# Fitting an antibody Fv to a nuclear transport factor 2 family protein

The site on this target, a nuclear transport factor 2 family protein from Methanocorpusculaceae, posed a problem of mixed chemistry. Its helices and loops placed acidic and basic side chains among hydroxyl groups and small nonpolar patches. A binder had to cover that surface while compensating for the water it stripped from the polar groups.

Target sequence: MMKPPVQSEEEISKTLLSLLDAYETADIVGIQRYMSRDVDIHVHELNLRGCAAFFKIYHPEKITLSDFSVKTLGDVGWGYGTITRKNSVMHFSTVFKKKRNHEWKMVHLHLSDACL

Starting Fv: VH: EVQLQESGPSLVKPSQTLSLTCSVTGDSVDTRRSSWIRKFPGNKLEYMGYINPAGITYYHPSLKSRISITRDTSKNQYYLQLNSVTTEDTATYYCARGHLDYWGQGTSVTVSS VL: DIVLTQSPATLSVTPGDSVSLSCRASQSIYDFVHWYQQKSHESPRLLIKYASELESGIPSRFSGSGSGTDFTLSINSVETEDFGMYFCQQTLQLPYTFGGGTKLEIK

Backbone model:
């Protein structure tokens, strides 16, 4: 028996896919729609606090989502998965928060290299 | 290699619905943003809208009341539907993908009595 | 909407000439401008992305420059295959908009 997806989990998955699409296509308004102004992003030694800091180093590229598992509790969703970019495989964990307008936004992202 | 091909009628009467198909080969239709662009007589280009990998759509505000972009992953196609056309919708219609790095050949559509 | 104004509308040159095409934006678009070539009866072809990045497979005689509101596409030593229309496009905000184009034609 397969468990049907929870609506909030499906909404977050669509939000992530839309954010990755906006990222690839340089859709700045789209990125701002799916990413919190106050987002925290951590990649190796780099710590980016806020969307403004992210846009200072932003360069569009295709990011392919390999998997994504997410759970929700109230207005918070957390999950993990795997992405591929320029032949590099990275693991990620992420937190989304549902805002007052009932849209989800990414508030936290951690990226690390996949093991050899 | 990724290829896009537009198909549909070349002549549509005013007030009718224009329906176009973009057939995609070499990639799955739902892996990248799928866009429609048109070029009017006089070489003016207009970005009409898109459907993204999640199935979320964007439409140009001037077209929002009469445009629909959809897809069928089993046929690997995406579609443009433009309702209530007028002669001002006469244009060459292009499908394009991603950051507009792939374009179809274009299909000429005339709206005329 | 962000308006892009291209000049000149037509540029008549002899193969071997070097040319510059202008695109001006109604507001700052930073470097979110892209250049396309369209020959007769063909679809647009991406040449330059983000003001100055040459697209893979595009000859190095094409280059782009500028930031903010003023952008330039340069063709060093025009070849016969380069004649056609050239468009700039902005992607800072939706709706994406295109310039009116510059026609590059043989003198």
């Amino acid at each position: 028996m397969m468990k049907p997806p929870v609506q909030s989990e499906e909404e977050i998955s669509k939000t992530l896919l839309s954010l990755l699409d906006a990222y690839e296509t340089a859709d700045i308004v789209g990125i701002q729609r799916y990413m919190s102004r106050d987002v925290d992003i951590h990649v190796h030694e780099l710590n980016l606090r806020g969307c403004a800091a992210f846009f200072k180093i932003y360069h569009p590229e295709k990011i392919t989502l390999s998997d994504f598992s997410v759970k929700t509790l109230g207005d918070v969703g957390w999950g993990y998965g795997t992405i591929t970019r320029k032949n590099s495989v990275m693991h990620f964990s992420t937190v989304f928060k549902k805002k007052r307008n009932h849209e989800w936004k990414m508030v936290h992202l951690h990226l690390s290299d996949a093991c050899l | 290699e990724v290829q896009l091909q537009e198909s549909g009628p070349s002549l549509v009467k005013p007030s009718q619905t224009l329906s176009l198909t973009c057939s995609v080969t070499g990639d799955s239709v739902d892996t990248r943003r799928s866009s429609w662009i048109r070029k009017f007589p006089g070489n003016k280009l207009e970005y009409m809208g898109y459907i993204n990998p999640a199935g979320i759509t964007y439409y140009h505000p001037s077209l929002k009341s009469r445009i629909s972009i959809t897809r069928d992953t089993s046929k690997n196609q995406y579609y443009l539907q433009l309702n209530s056309v007028t002669t001002e919708d006469t244009a060459t219609y292009y499908c394009a993908r991603g950051h507009l790095d792939y374009w179809g050949q274009g299909t000429s559509v005339t709206v005329s009595s | 909407d962000i308006v892009l104004t291209q000049s000149p509308a037509t540029l008549s040159v002899t193969p071997g000439d070097s040319v510059s095409l202008s695109c001006r934006a109604s507001q700052s678009i930073y470097d979110f401008v892209h250049w396309y070539q369209q020959k007769s009866h063909e679809s647009p072809r991406l040449l330059i992305k983000y003001a100055s990045e040459l697209e893979s497979g595009i000859p190095s005689r094409f280059s782009g420059s500028g930031s903010g509101t003023d952008f330039t596409l340069s063709i060093n030593s025009v070849e016969t295959e380069d004649f056609g229309m050239y468009f700039c496009q902005q992607t800072l905000q939706l709706p994406y908009t295109f310039g009116g184009g510059t026609k590059l034609e043989i003198k």

Nothing was measured at the bench, and all structures and binding outcomes were model predictions. H: and L: mark the binder's heavy and light chains, and residues without a prefix belong to the target. Numbering is sequential along each chain and follows no antibody scheme. Each round mutated the best design so far, called the incumbent.

## 1. H:G98L and H:H99E

Both CDR-H3 residues only grazed target E24 and T25. Checked in silico, the pair looked like a major downgrade, and the starting design remained the incumbent. No reliable pose emerged. Leucine may have crowded the glycine's position, or glutamate may have repelled E24.

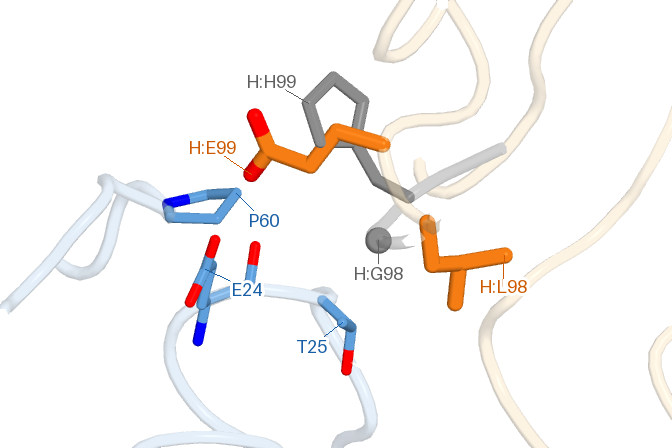
H:G98L and H:H99E near target E24, T25 and P60, with old side chains gray, new ones orange and target residues blue. These views use one predicted model apiece and draw its polar contacts as dashes; the text follows the consensus of the predictions, so the two can differ.

## 2. H:R32I

This CDR-H1 arginine formed a salt bridge with E24, although it also lay near the positive K62. On a quick computational pass, isoleucine seemed to hurt binding badly and was dropped. The model could not place the variant with confidence, but losing the charge that paired with E24 was a plausible cause.

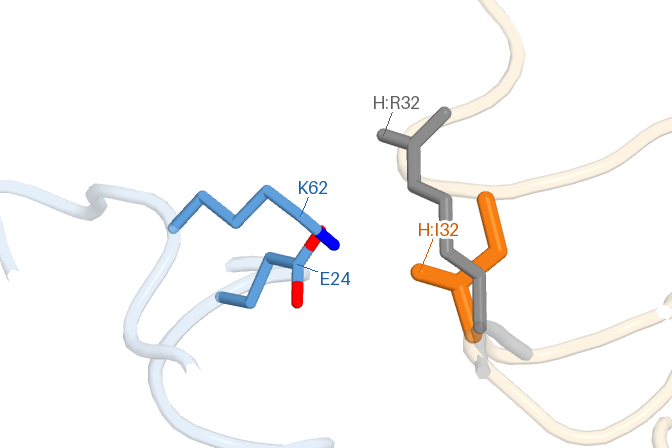
H:R32I beside target E24 and K62.

## 3. H:N52H and L:Y50V

In CDR-H2, H:N52 hydrogen-bonded to S18 and rested against D21, while L:Y50 in CDR-L2 covered A26 and P60. Predicted affinity was compromised, so neither mutation was kept. The pose was uncertain. Histidine may have fitted poorly beside S18, and valine may have been too short to replace the aromatic ring.

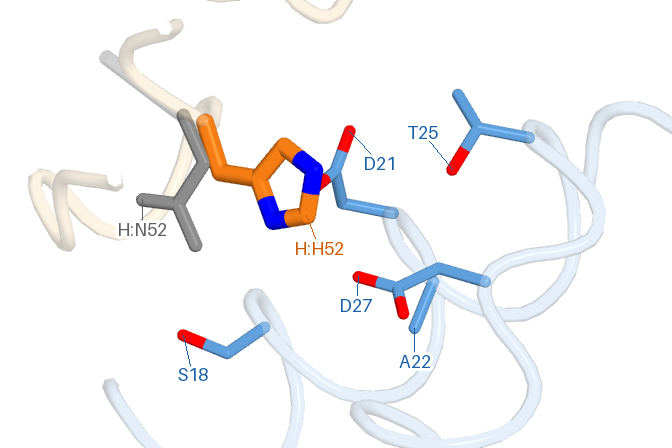
H:N52H overlaid on the incumbent's pose, near target S18, D21 and T25.

## 4. H:R33K, L:F32Y and L:L94N

H:R33 in CDR-H1 formed salt bridges with D21 and D27 and a hydrogen bond with T25. L:F32 in CDR-L1 lay against I28, and L:L94 in CDR-L3 skimmed D27. The variant was predicted to perform far worse than the incumbent and was discarded. It had no dependable pose. Lysine keeps arginine's charge but may not have spanned as many partners, though the other two mutations could also have contributed.

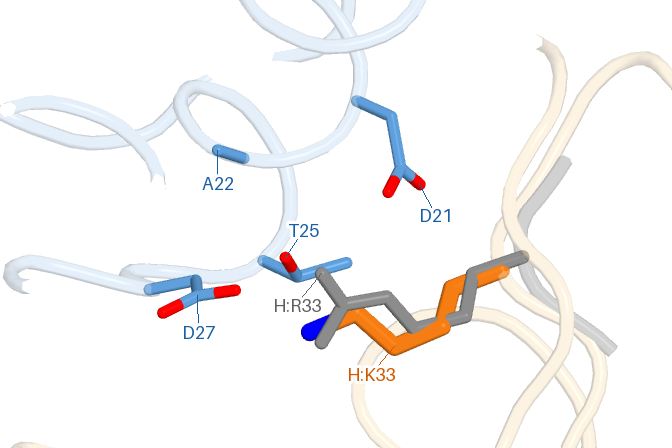
H:R33K overlaid on the incumbent's pose, with target D21, T25 and D27.

## 5. H:H99L and L:T91D

H:H99 had only marginal contact with E24 and T25, as did L:T91 of CDR-L3 with A26. The variant's modelled grip on the target was much weaker than the incumbent's, and it was set aside. No trustworthy pose was available to explain this. One possibility was the cost of partly burying an unpaired aspartate beside A26.

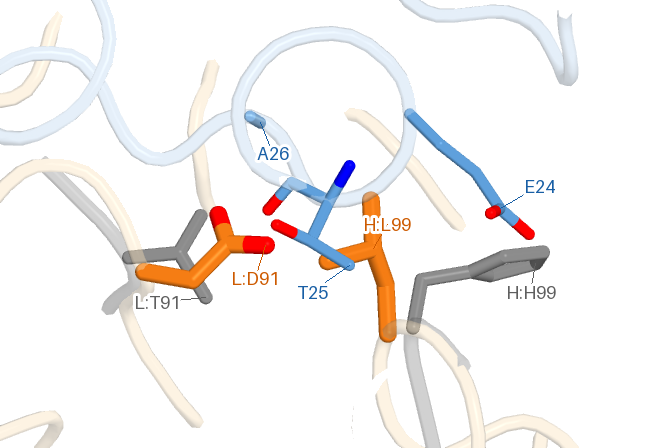
H:H99L and L:T91D on the incumbent's pose, beside target E24, T25 and A26.

## 6. H:R33I and H:G98A

H:R33 engaged D21, T25 and D27, while H:G98 sat at the edge of E24 and T25. In silico, the combination looked like a steep downgrade and was not retained. Its placement was unresolved. Isoleucine could supply none of the arginine's polar side-chain contacts, which made it a likely culprit, although the added methyl of alanine could not be cleared.

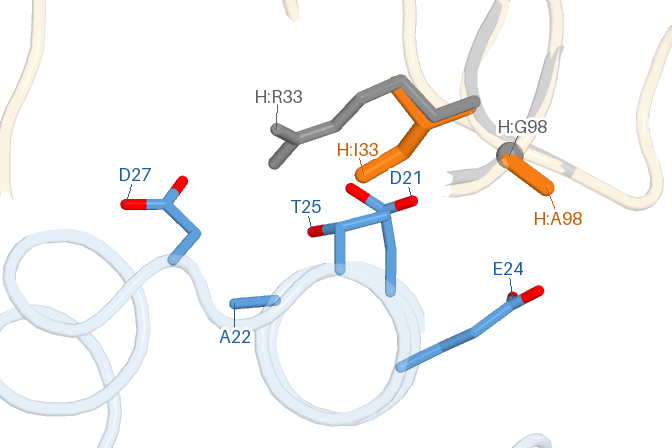
H:R33I and H:G98A on the incumbent's pose, with target D21, E24, T25 and D27.

## 7. H:G98R

The glycine bordering E24 and T25 was mutated alone. A pass through the model suggested that arginine hurt binding, so the starting design stayed in place. No convincing pose formed, despite the nearby acid. Together with the leucine and alanine variants, this suggested that the position had little room for a side chain or needed glycine's backbone flexibility.

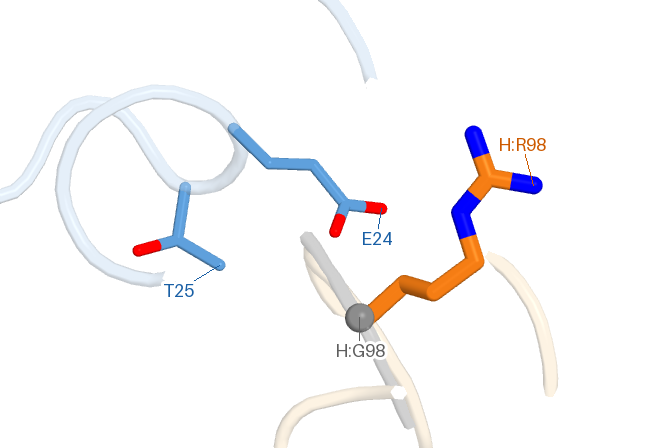
H:G98R overlaid on the incumbent's pose, next to target E24 and T25.

## 8. H:I56V and L:L94K

H:I56 in CDR-H2 lightly touched S18 and Y34, and L:L94 just reached D27. Predicted affinity improved, and the variant became the incumbent. Valine kept the same faint contacts, whereas lysine gained a salt bridge with D27. That new charge pair was the likelier source of the gain, but neither mutation was tested alone.

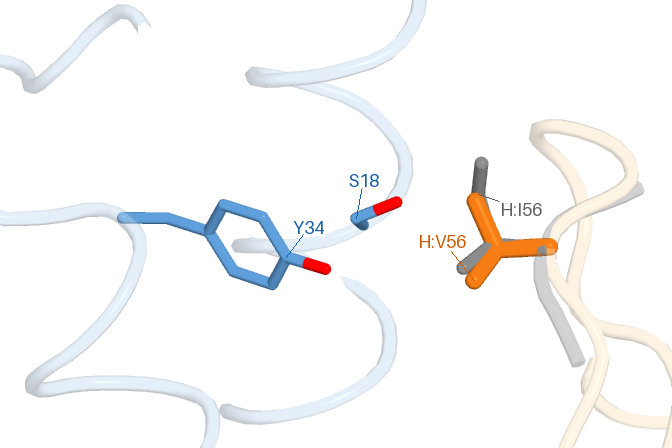
H:I56V beside target S18 and Y34.

## 9. H:N52D and H:H99P

H:N52 contacted S18 and D21, and H:H99 brushed E24 and T25. In the model, this variant performed better than the incumbent, and both mutations were carried forward.

The pose shifted. H:D52 hydrogen-bonded to both S18 and Y34, and H:P99 settled against E24. H:R32 gained a salt bridge with D21, while H:R33 lost its own, along with its packing against T25. H:D30 paired with K14 but approached the like-charged E10. A carboxylate probably suited the two hydroxyl donors, and proline may have stiffened CDR-H3, though their contributions could not be separated.

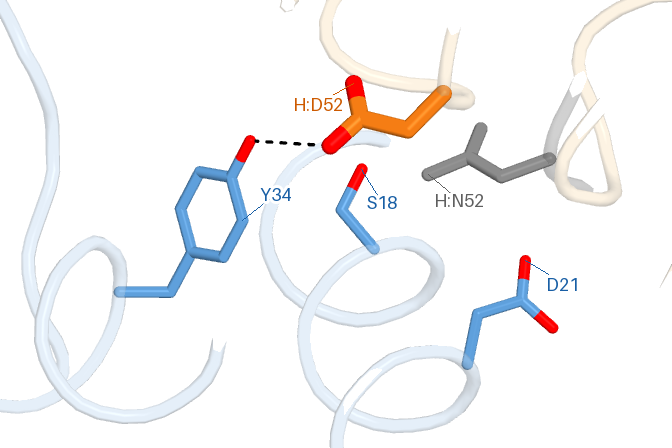
H:N52D with target S18, D21 and Y34.

## 10. H:P53L and L:Y96F

H:P53 in CDR-H2 nestled against K14, L17 and S18, while L:Y96 in CDR-L3 scarcely met T25 and D27. Computed binding was far weaker than in the incumbent, which stood. The model did not settle on a pose. Leucine may have disturbed the proline's close fit to the helix, but the missing tyrosine hydroxyl could also have mattered.

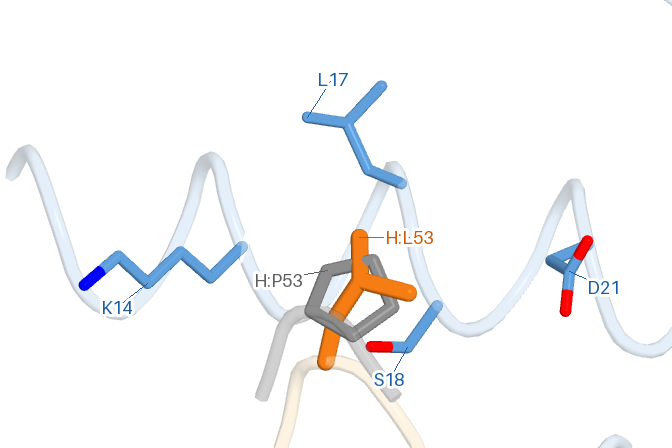
H:P53L beside target K14, L17, S18 and D21.

## 11. H:P53L and H:A54V

H:P53 lay along K14, L17 and S18. Its neighbour H:A54 touched Y34 and made a backbone hydrogen bond to S18. Checked computationally, the pair looked like a severe downgrade and was rejected. Again no reliable pose resulted. Two losses sharing H:P53L cast suspicion on that mutation, and added bulk at either position may have pushed the loop off the helix.

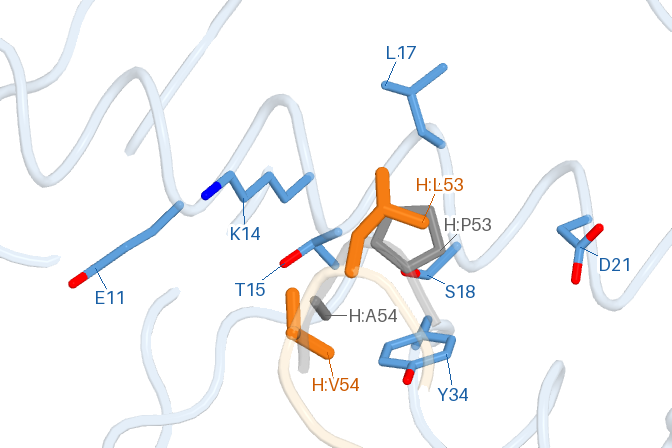
H:P53L and H:A54V among target K14, L17, S18, D21 and Y34.

## 12. H:R32D and L:F32L

H:R32 now formed salt bridges with both D21 and E24, and L:F32 rested on A26 and P60. In the prediction, these mutations seemed to hurt binding greatly, and the incumbent was kept. The pose was indeterminate. Aspartate would have faced two acids, so repulsion was a reasonable explanation, consistent with the earlier loss from H:R32I.

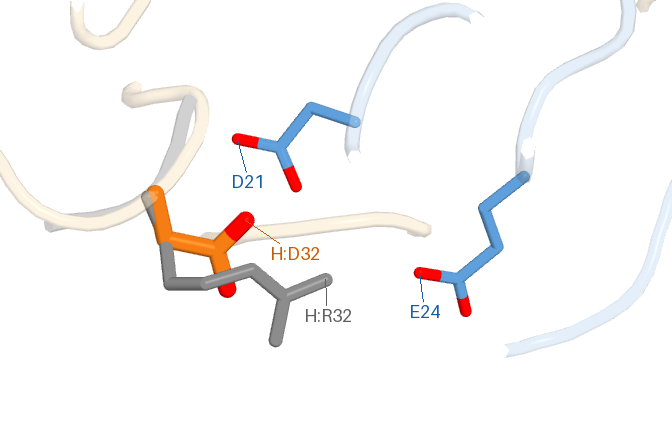
H:R32D overlaid on the incumbent's pose, near target D21 and E24.

## 13. L:T91V

This threonine made glancing contact with T25 and A26. Modelled affinity improved with valine, which joined the incumbent. Valine itself only grazed A26, so its direct contacts did not explain the gain.

Elsewhere, H:R33 recovered its D21 salt bridge and T25 packing as H:R32 gave up its bridge to D21. H:P53 also met D21, and H:D30 no longer sat close to E10. Exchanging a hydroxyl for a methyl may have suited a sheltered position and subtly reseated the loops.

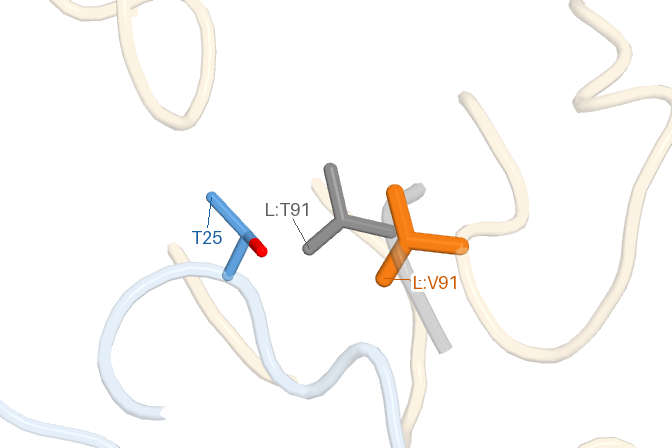
L:T91V beside target T25.

## 14. H:D30I, L:D31N and L:F32L

H:D30 in CDR-H1 formed a salt bridge with K14. In CDR-L1, L:D31 had no consistent target contact and L:F32 lay against A26. The triple variant was predicted to outperform the incumbent and replaced it.

H:I30 packed against L17, L:N31 remained unengaged, and L:L32 only skimmed A26. The nonpolar contact may have outweighed the lost salt bridge, and removing two negative charges may have helped near the target's acids. No single mutation could be credited, but the acceptance of L:F32L here pointed further to H:R32D as the problem in round 12.

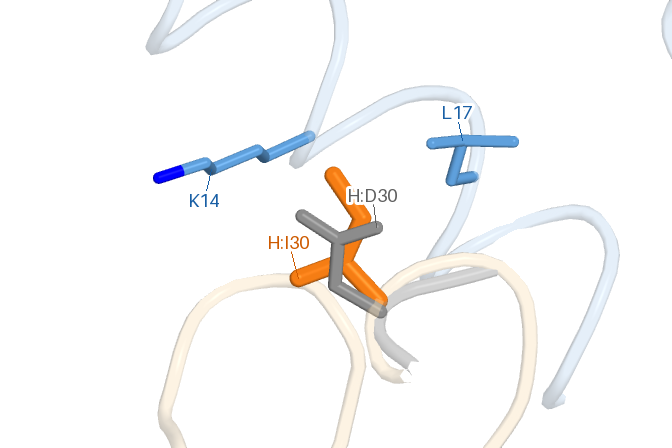
H:D30I with target K14 and L17.

## 15. H:P53S

The proline ring sat against L17, S18 and D21. With serine, the predicted hold on the target was far weaker than the incumbent's, so proline stayed. Serine still touched L17 and S18 and added a backbone hydrogen bond to S18. However, it lost contact with D21, and H:R33 lost its packing against D21 and T25. Since the leucine variants had also fared badly, proline's shape and backbone constraint probably mattered more than an extra hydrogen bond.

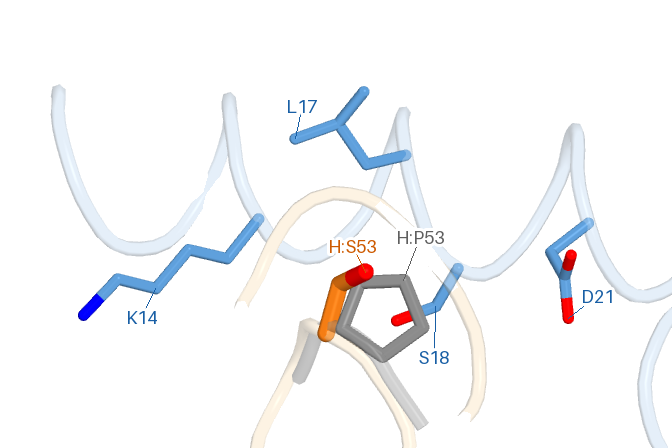
H:P53S beside target K14, L17, S18 and D21.

## The resulting design and what the target favored

The best design came from round 14 and was predicted to bind far better than the start. It carried H:D30I, H:N52D, H:I56V, H:H99P, L:D31N, L:F32L, L:T91V and L:L94K.

Final Fv: VH: EVQLQESGPSLVKPSQTLSLTCSVTGDSVITRRSSWIRKFPGNKLEYMGYIDPAGVTYYHPSLKSRISITRDTSKNQYYLQLNSVTTEDTATYYCARGPLDYWGQGTSVTVSS VL: DIVLTQSPATLSVTPGDSVSLSCRASQSIYNLVHWYQQKSHESPRLLIKYASELESGIPSRFSGSGSGTDFTLSINSVETEDFGMYFCQQVLQKPYTFGGGTKLEIK

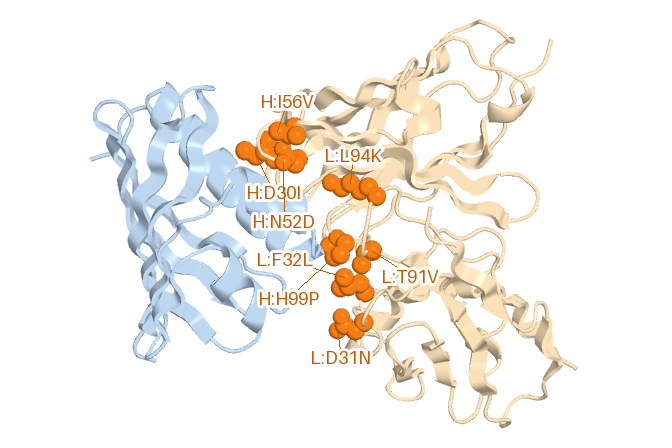
The whole final complex, with the target pale blue, the binder pale orange and side chains that differ from the start shown as orange spheres.

The predictions favored positive side chains placed to meet the target's acids: H:R32 at E24, H:R33 across D21 and D27, and L:K94 at D27. They also favored a compact CDR-H2, with H:D52 accepting hydrogen bonds from S18 and Y34, proline at H:53 against the helix, and a small alanine at H:54.

Nonpolar contacts surrounded this polar core, with H:I30 on L17, H:P99 against E24 and T25, and the L:Y50 ring over A26 and P60. Valine was preferred to threonine at L:91. Single mutations supported the choices at H:32, H:53, H:98 and L:91, while the others rested on combined mutations and modelled contacts.

The predictions argued against replacing either CDR-H1 arginine, giving H:G98 a side chain, or exchanging H:P53 for either a larger or a more polar residue. Charge appeared useful only where the geometry gave it a partner: an aspartate was accepted beside two hydroxyls, whereas an arginine at H:98 lowered predicted binding even with E24 close by.